User: The target is the CRISPR-associated endoribonuclease Cas2 from Desulfurobacteriaceae.

Target sequence: MFYVITYDISDDKIRNKLMKLLKNYGRRVQFSCFEVDLTEKELETLKEKIESLIDSSTDKVYIFPVSNYVINDIVKLGIKEKQNESYIL

Starting binder: SKLEEAKNRYAKLGMRLAEELVKLNPKASGVFDVLGKILREKVGIRSTIARLAGFARAVYLMARKEGLDPKKLEEFQREFDRIDEILQS

Co-folded model of the target and the binder:
Amino acid sequence: MFYVITYDISDDKIRNKLMKLLKNYGRRVQFSCFEVDLTEKELETLKEKIESLIDSSTDKVYIFPVSNYVINDIVKLGIKEKQNESYIL
Amino acid sequence: SKLEEAKNRYAKLGMRLAEELVKLNPKASGVFDVLGKILREKVGIRSTIARLAGFARAVYLMARKEGLDPKKLEEFQREFDRIDEILQS
Repeated sequence: MFYVITYDISDDKIRNKLMKLLKNYGRRVQFSCFEVDLTEKELETLKEKIESLIDSSTDKVYIFPVSNYVINDIVKLGIKEKQNESYIL
Repeated sequence: SKLEEAKNRYAKLGMRLAEELVKLNPKASGVFDVLGKILREKVGIRSTIARLAGFARAVYLMARKEGLDPKKLEEFQREFDRIDEILQS
């Protein structure tokens, strides 16, 4: 399934590490935006790697599924977000 | 400010892309609700920009999959590039 991953990372070193991680899965299409093609299991593994890398108090990562014509499940990393969906940092 | 301009441009780009997608597939009308939710939530301007960028890109990919005119896709891609330039200036 195809995903768009965007991020707002404060620390330059962490941001560069995240970019390097994401390049293993896809390509950068905007300044802080990647397109990746993942199985559901690969997505769960990637989420765990992202969570171990970023600072949950300041960093945000947003994952947009592209597999359906309805974007109902915006996945968020950054446990402090006040959305209907919450994810562990 | 350049952050506010980028936000406004991404919001407009996302709306235009959503309109094109729904013309091609009316069942995708839920994308307007997602855009509205992004615009109403108070998460800070950098996080709002990231969410709008991801939304617009995901809808771009959906519209391309639905067979949107290549010339229109190219026009939308130029706006993505312009917003990147604004954020990097």

Advisor: All structures and binding effects here are computed rather than measured.

User: The first trial is Arg57→Thr in binder helix 3. The arginine lies against target Val4, Val29 and Cys33, near Arg27, and forms a salt bridge with Glu35. True or false: the variant would outperform the starting design.

Advisor: False, it is predicted to bind far worse, with no reliable placement on the target. Threonine is probably too short to cover that strand surface, and it has no charge to pair with Glu35.

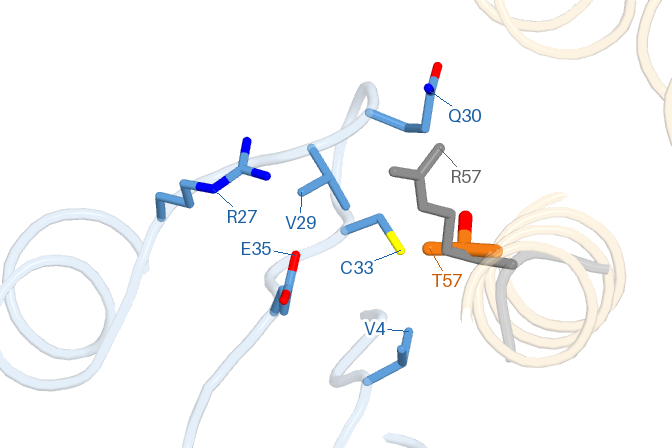
Binder Arg57→Thr, with the old side chain gray, the new one orange, and target residues including Val4, Val29 and Glu35 blue. In every panel, a dashed line is a polar contact in that particular model; the discussion ignores those that don't recur across predictions.

User: In binder helix 3, Leu61 contacts target Phe2, Glu35 and Val66, while Glu66 rests against and hydrogen-bonds to target Tyr69. Does Leu61→Met with Glu66→Leu reduce affinity?

Advisor: No, predicted affinity seems steady, and the starting design stays. Methionine keeps the same partners, while Leu66 only grazes target Asn68. The binder shifts, losing its Glu41 salt bridge to target Lys76, but new hydrogen bonds to target Gln30 and Asn68 may compensate.

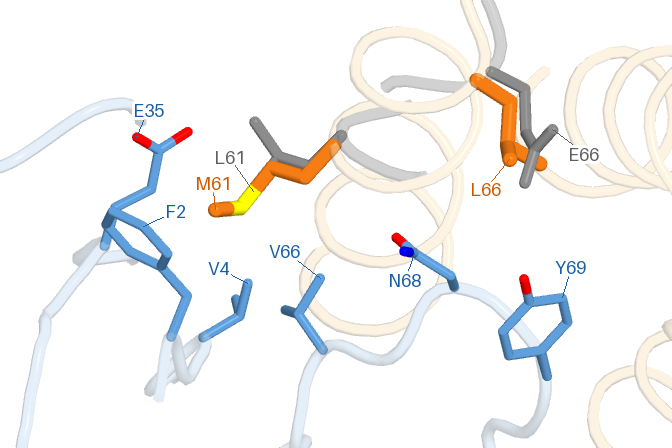
Binder Leu61→Met and Glu66→Leu, with target Phe2, Glu35, Val66, Asn68 and Tyr69.

User: Arg57→Lys keeps the binder's positive charge beside target Glu35. Can I order it without worrying about losing binding?

Advisor: No, binding is predicted to drop. Lysine still meets target Val4 and Val29 but loses Cys33 and the Glu35 salt bridge. Charge alone seems insufficient: arginine's reach and broad, flat tip probably matter too.

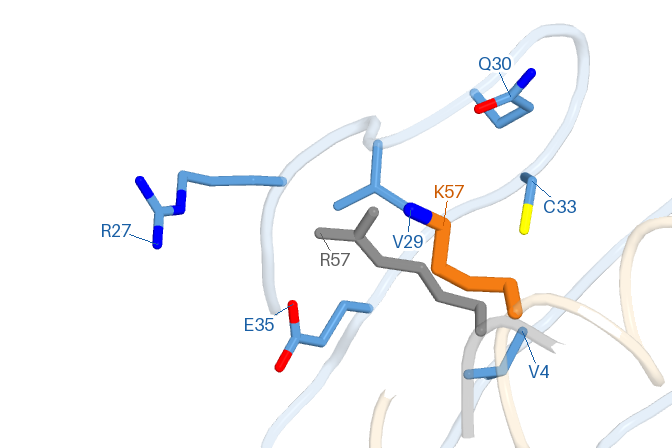
Binder Arg57→Lys, with target Val4, Val29, Cys33 and Glu35.

User: Binder Lys27 sits in a loop with no consistent target contact. True or false: Lys27→Leu would outperform the best design so far.

Advisor: False, the two are predicted to tie, so lysine stays. Leucine finds no partner either. Binder Glu41 again loses its salt bridge to target Lys76 at no apparent cost.

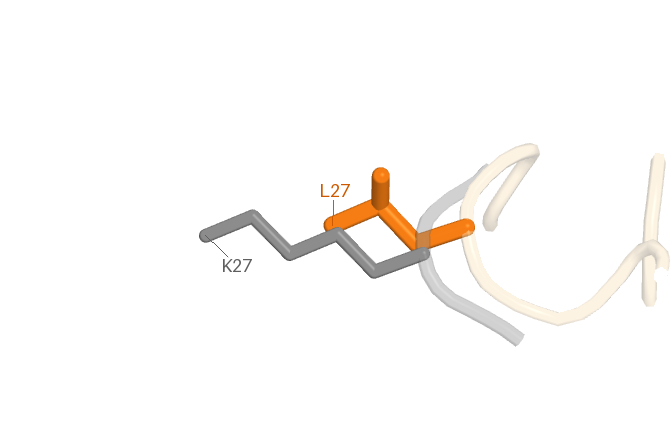
Binder Lys27→Leu, with no target residue close enough to draw.

User: Does Lys27→Arg, at that same unengaged position, reduce affinity?

Advisor: Yes, modelled affinity decreases. Arginine makes no lasting contact, while binder Leu61 loses target Phe2 and binder Met62 loses target Val66. The contacts don't explain why this mild substitution has those effects.

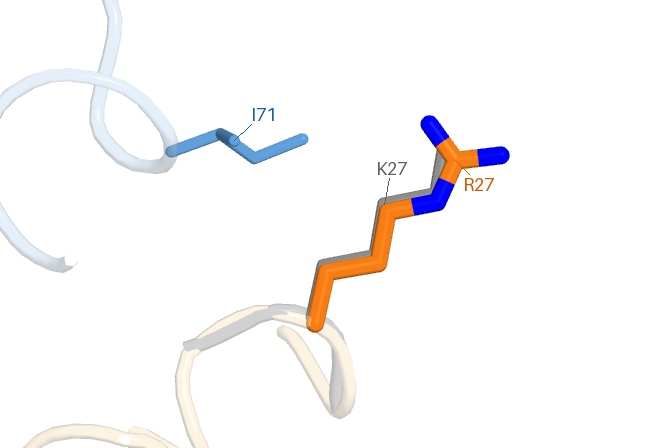
Binder Lys27→Arg near target Ile71, with the old binder laid onto the new pose.

User: Phe80, in binder helix 4, meets target Gln30 through packing and a backbone hydrogen bond. Can I order Phe80→Asp without losing binding?

Advisor: No, predicted binding drops sharply, and no dependable pose emerges. Aspartate likely removes a broad packing surface and puts a charge where it is poorly solvated.

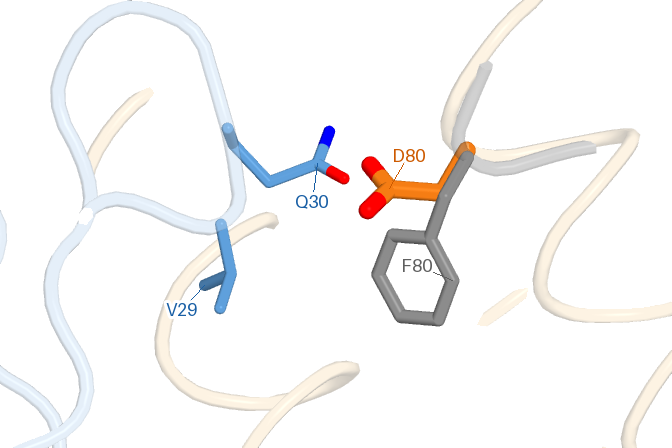
Binder Phe80→Asp laid onto the earlier pose, with target Val29 and Gln30.

User: Ala53, in binder helix 3, only brushes target Thr6. True or false: Ala53→Gln would outperform the best design so far.

Advisor: True, it is predicted to bind better and is carried forward. Glutamine reaches target Thr6, Gln30 and Cys33 and hydrogen-bonds to Gln30. Filling that partly polar space seems to outweigh a lost hydrogen bond between binder Ser47 and target Asp8.

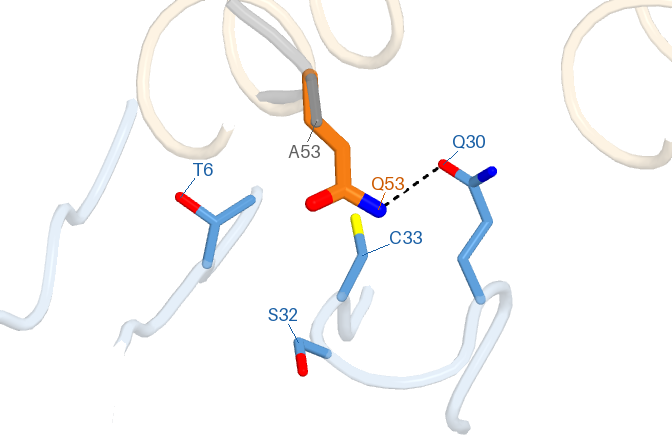
Binder Ala53→Gln, with target Thr6, Gln30, Ser32 and Cys33.

User: Ala58, on the same helix, sits against target Ile71. Does Ala58→Arg reduce affinity?

Advisor: Yes, predicted affinity falls steeply, leaving no credible bound arrangement. A long, charged side chain probably cannot fit this close hydrophobic contact.

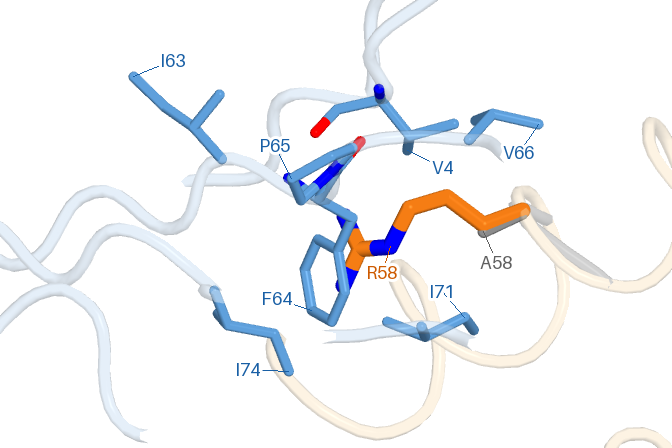
Binder Ala58→Arg laid onto the earlier pose, with target Phe64, Val66, Ile71 and Ile74.

User: Binder Tyr10 in helix 1 hydrogen-bonds to target Gln30, and binder Lys37 in helix 2 contacts target Tyr87. Can I order Tyr10→Ser with Lys37→Tyr and expect to keep binding?

Advisor: No, binding is expected to be much weaker. Ser10 loses touch with the target, and Tyr37 meets target Ile71. The binder shifts, and its Gln53 loses both the target Thr6 contact and the Gln30 hydrogen bond. That may explain the drop, but neither substitution can be blamed alone.

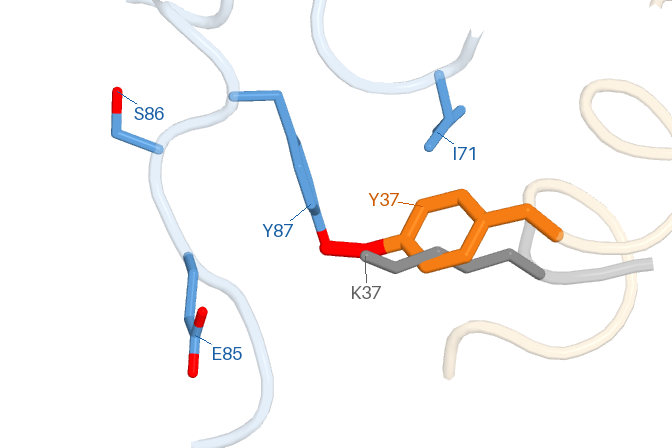
Binder Lys37→Tyr, with target Ile71, Glu85, Ser86 and Tyr87.

User: Arg51, in binder helix 3, lies against and hydrogen-bonds to target Tyr62, pairs with Glu81 and sits near Lys76. True or false: Arg51→Met would outperform the best design so far.

Advisor: True, predicted binding improves, and Met51 is kept alongside Gln53. It preserves the packing against target Tyr62 without the hydrogen bond or salt bridge. Relief from repulsion by target Lys76 plausibly outweighs those losses.

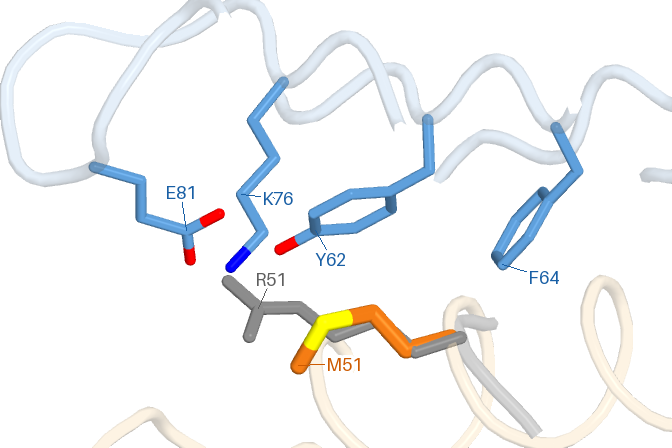
Binder Arg51→Met, with target Tyr62, Phe64, Lys76 and Glu81.

User: Binder loop residue Ala28 grazes target Tyr69, and Thr48 in helix 3 has no regular target partner. Does Ala28→Pro with Thr48→Gly reduce affinity?

Advisor: No, modelled affinity increases, and both are carried forward. Neither new residue holds a target contact. However, binder Ser29 gains a hydrogen bond to target Asn68, binder Val34 meets target Ile71, and binder Ser47 gains a backbone hydrogen bond to target Asp8. Backbone adjustments may position these neighbours better, though the credit cannot be divided.

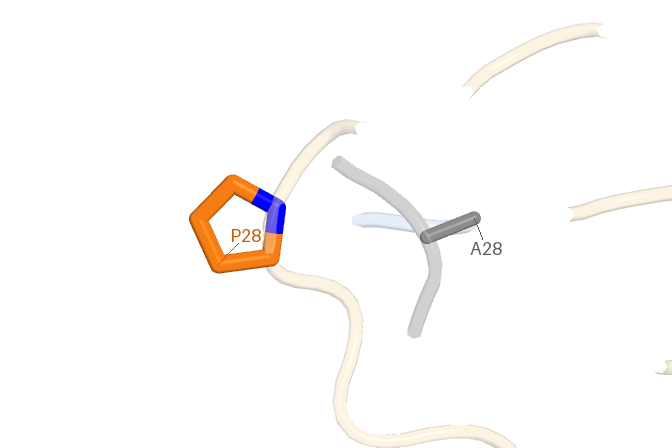
Binder Ala28→Pro, with the old binder laid onto the new pose and no target residue close enough to draw.

User: Tyr10→Phe removes the binder hydroxyl that bonds to target Gln30. True or false: it would outperform the best design so far.

Advisor: False, the prediction is a tie, so tyrosine stays. Phe10 disengages, and binder Gln53 and Phe80 also lose their hydrogen bonds to target Gln30. Binder Asp81 gains one, perhaps compensating.

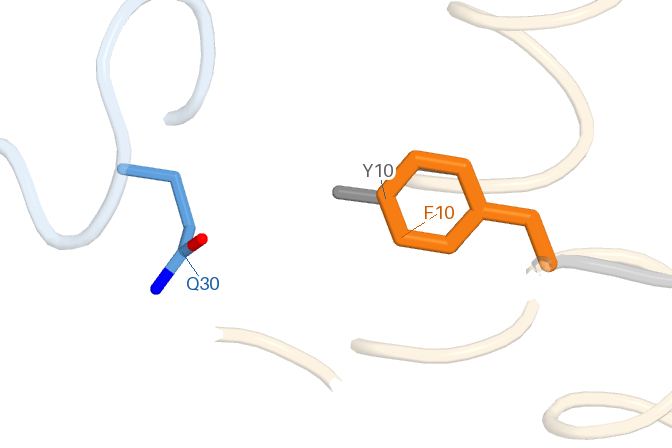
Binder Tyr10→Phe, with target Gln30.

User: Binder Phe80 still rests against target Gln30, with its backbone hydrogen bond. Does Phe80→Arg reduce affinity?

Advisor: Yes, predicted affinity decreases greatly, with no convincing pose. Both charges fare badly here, suggesting that the hydrophobic ring supports the interface, the binder's fold, or both.

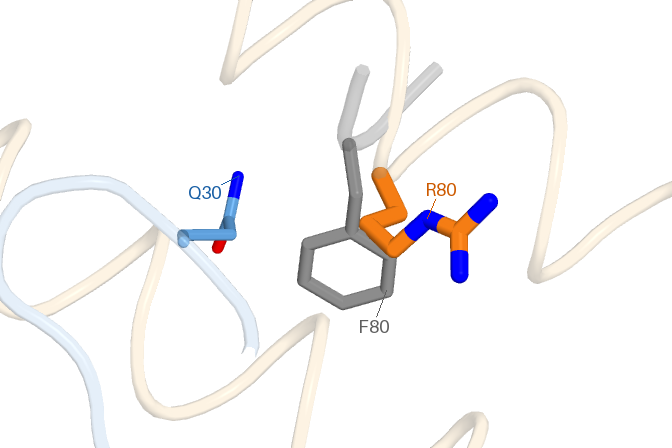
Binder Phe80→Arg laid onto the earlier pose, with target Gln30.

User: Binder Arg46 in helix 3 lightly contacts target Asp8, and binder Gln88 in helix 4 skims target Phe31. Can I order Arg46→Asp with Gln88→Arg without risking binding?

Advisor: No, a large loss is predicted. Asp46 has no stable partner, and Arg88 only skims Phe31. The binder moves, losing the backbone hydrogen bond to target Asp8 and the salt bridge to Lys76 despite gaining other contacts. Repulsion between binder Asp46 and target Asp8 might contribute, but this trial doesn't isolate it.

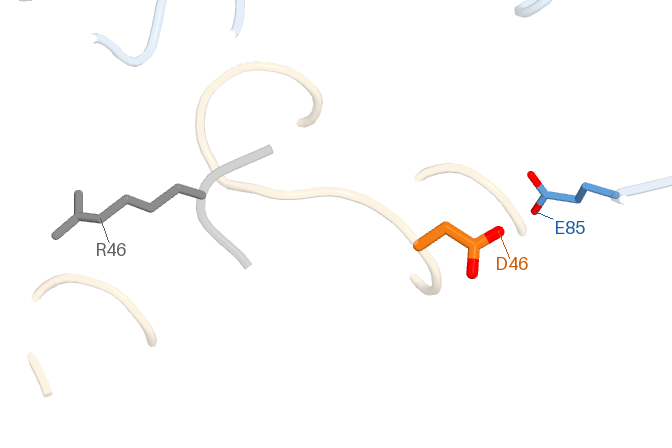
Binder Arg46→Asp near target Glu85, with the old binder laid onto the new pose.

User: Asp84, in binder helix 4, touches target Gln30 and hydrogen-bonds to the backbone of Phe31. True or false: Asp84→Thr would outperform the best design so far.

Advisor: False, it is predicted to underperform badly, and its placement is uncertain. Neutral, branched threonine probably cannot reproduce the carboxylate's hold on that loop backbone.

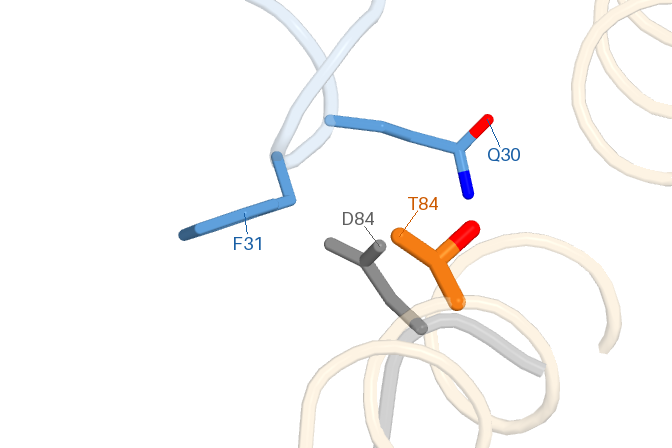
Binder Asp84→Thr laid onto the earlier pose, with target Gln30 and Phe31.

User: Binder loop residue Ser29 hydrogen-bonds to target Asn68. Does Ser29→Gln reduce affinity?

Advisor: Yes, computed affinity decreases. Glutamine loses that bond, and binder Val34 and Met62 lose contact with target Asn72 and Asn68, respectively. The spacing between these loops seems to suit the shorter serine.

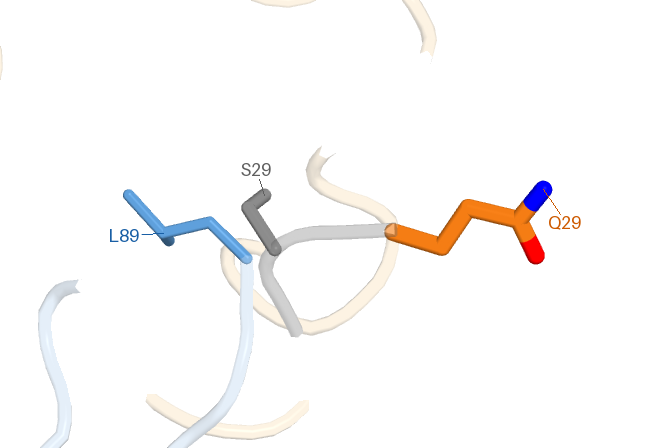
Binder Ser29→Gln near target Leu89, with the old binder laid onto the new pose.

User: In binder helix 2, Val31 just reaches target Ile71, and Ile38 brushes target Phe64 and Ile74. Can I order Val31→Tyr with Ile38→Tyr without losing binding?

Advisor: No, binding is expected to drop. Tyr31 settles against target Ile71 and Tyr38 against target Phe64, but the pose changes. Binder Ser29 loses its bond to target Asn68, and binder Val34 leaves target Ile71. Together, the rings may displace more useful contacts than they add.

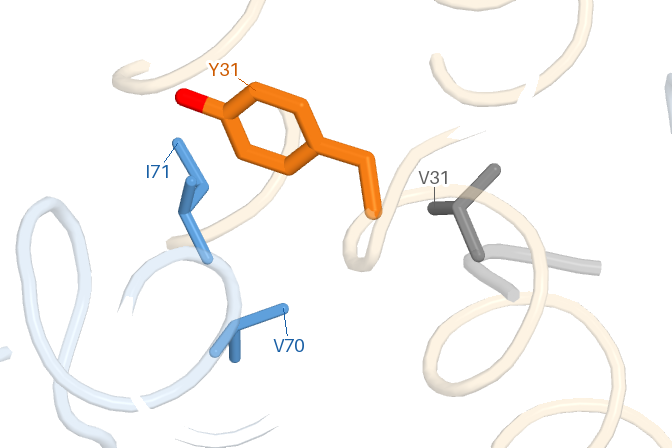
Binder Val31→Tyr near target Val70 and Ile71, with the old binder laid onto the new pose.

User: Binder loop residue Glu41 pairs with target Lys76, and Gly54 in helix 3 grazes target Val4, Thr6 and Phe64. True or false: Glu41→Gln with Gly54→Ile would outperform the best design so far.

Advisor: False, predicted binding is far worse, with no trustworthy pose. Since earlier variants lose that salt bridge and still tie, isoleucine crowding the target's strands is the likelier cause, though it isn't tested alone.

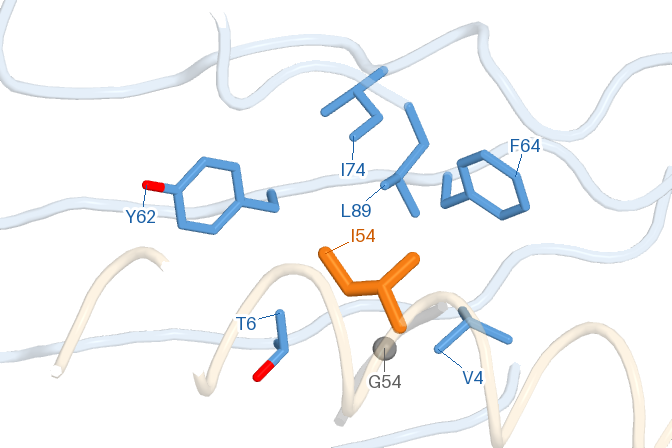
Binder Gly54→Ile, with target Val4, Thr6, Tyr62 and Phe64.

User: Ser47, in binder helix 3, makes side-chain and backbone hydrogen bonds with target Asp8 and touches Tyr62. Does Ser47→Phe reduce affinity?

Advisor: Yes, modelled affinity falls sharply. Phenylalanine only brushes target Glu81, and the shifted binder also loses links to target Asn68, Asn72 and Lys76. The ring cannot replace serine's hydroxyl and is probably too bulky here.

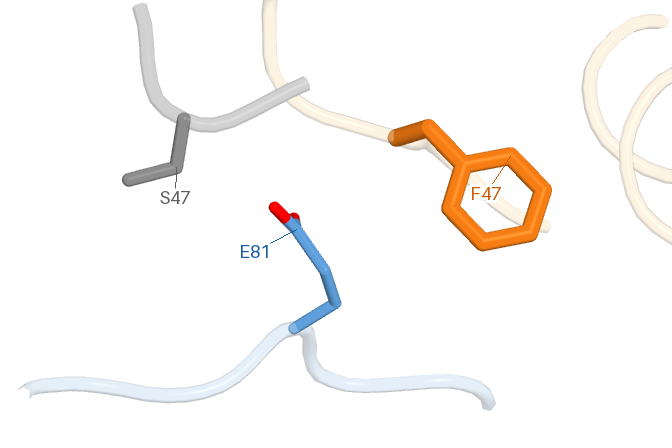
Binder Ser47→Phe near target Glu81, with the old binder laid onto the new pose.

User: Which design is best overall?

Advisor: The one carrying Ala28→Pro, Thr48→Gly, Arg51→Met and Ala53→Gln. It is predicted to bind far better than the start, with a confidently modelled interface.

Final sequence: SKLEEAKNRYAKLGMRLAEELVKLNPKPSGVFDVLGKILREKVGIRSGIAMLQGFARAVYLMARKEGLDPKKLEEFQREFDRIDEILQS

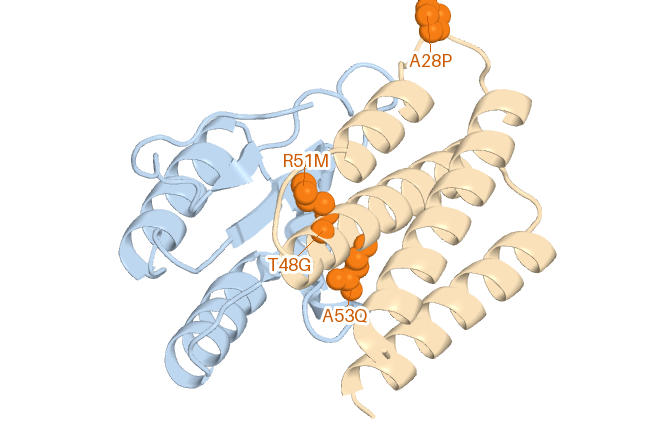
The final complex, with the target pale blue, the binder pale orange and side chains that differ from the start as orange spheres.

User: What does this target want from a binder?

Advisor: The predictions favor binder helix 3 lying close along the target's strands. On that helix, they favor small, polar Ser47 at target Asp8, uncharged Met51 at target Tyr62, and Gln53 reaching target Thr6 and Gln30. Binder Arg57 supplies both packing and a salt bridge to target Glu35, while hydrophobic Leu61 and Met62 cover target Phe2, Val66 and Ile71.

Around that core, they favor the binder's aromatic Phe80 and acidic Asp84 at target Gln30 and Phe31, and its short Ser29 at target Asn68. Binder Pro28 and Gly48 help as a pair, apparently indirectly.

In the binder, the predictions argue against replacing Arg57, even with lysine, putting a charge at position 80, or adding bulk at 47, 58 and probably 54. They favor a larger side chain where it fills available space without moving the binder off its main contacts.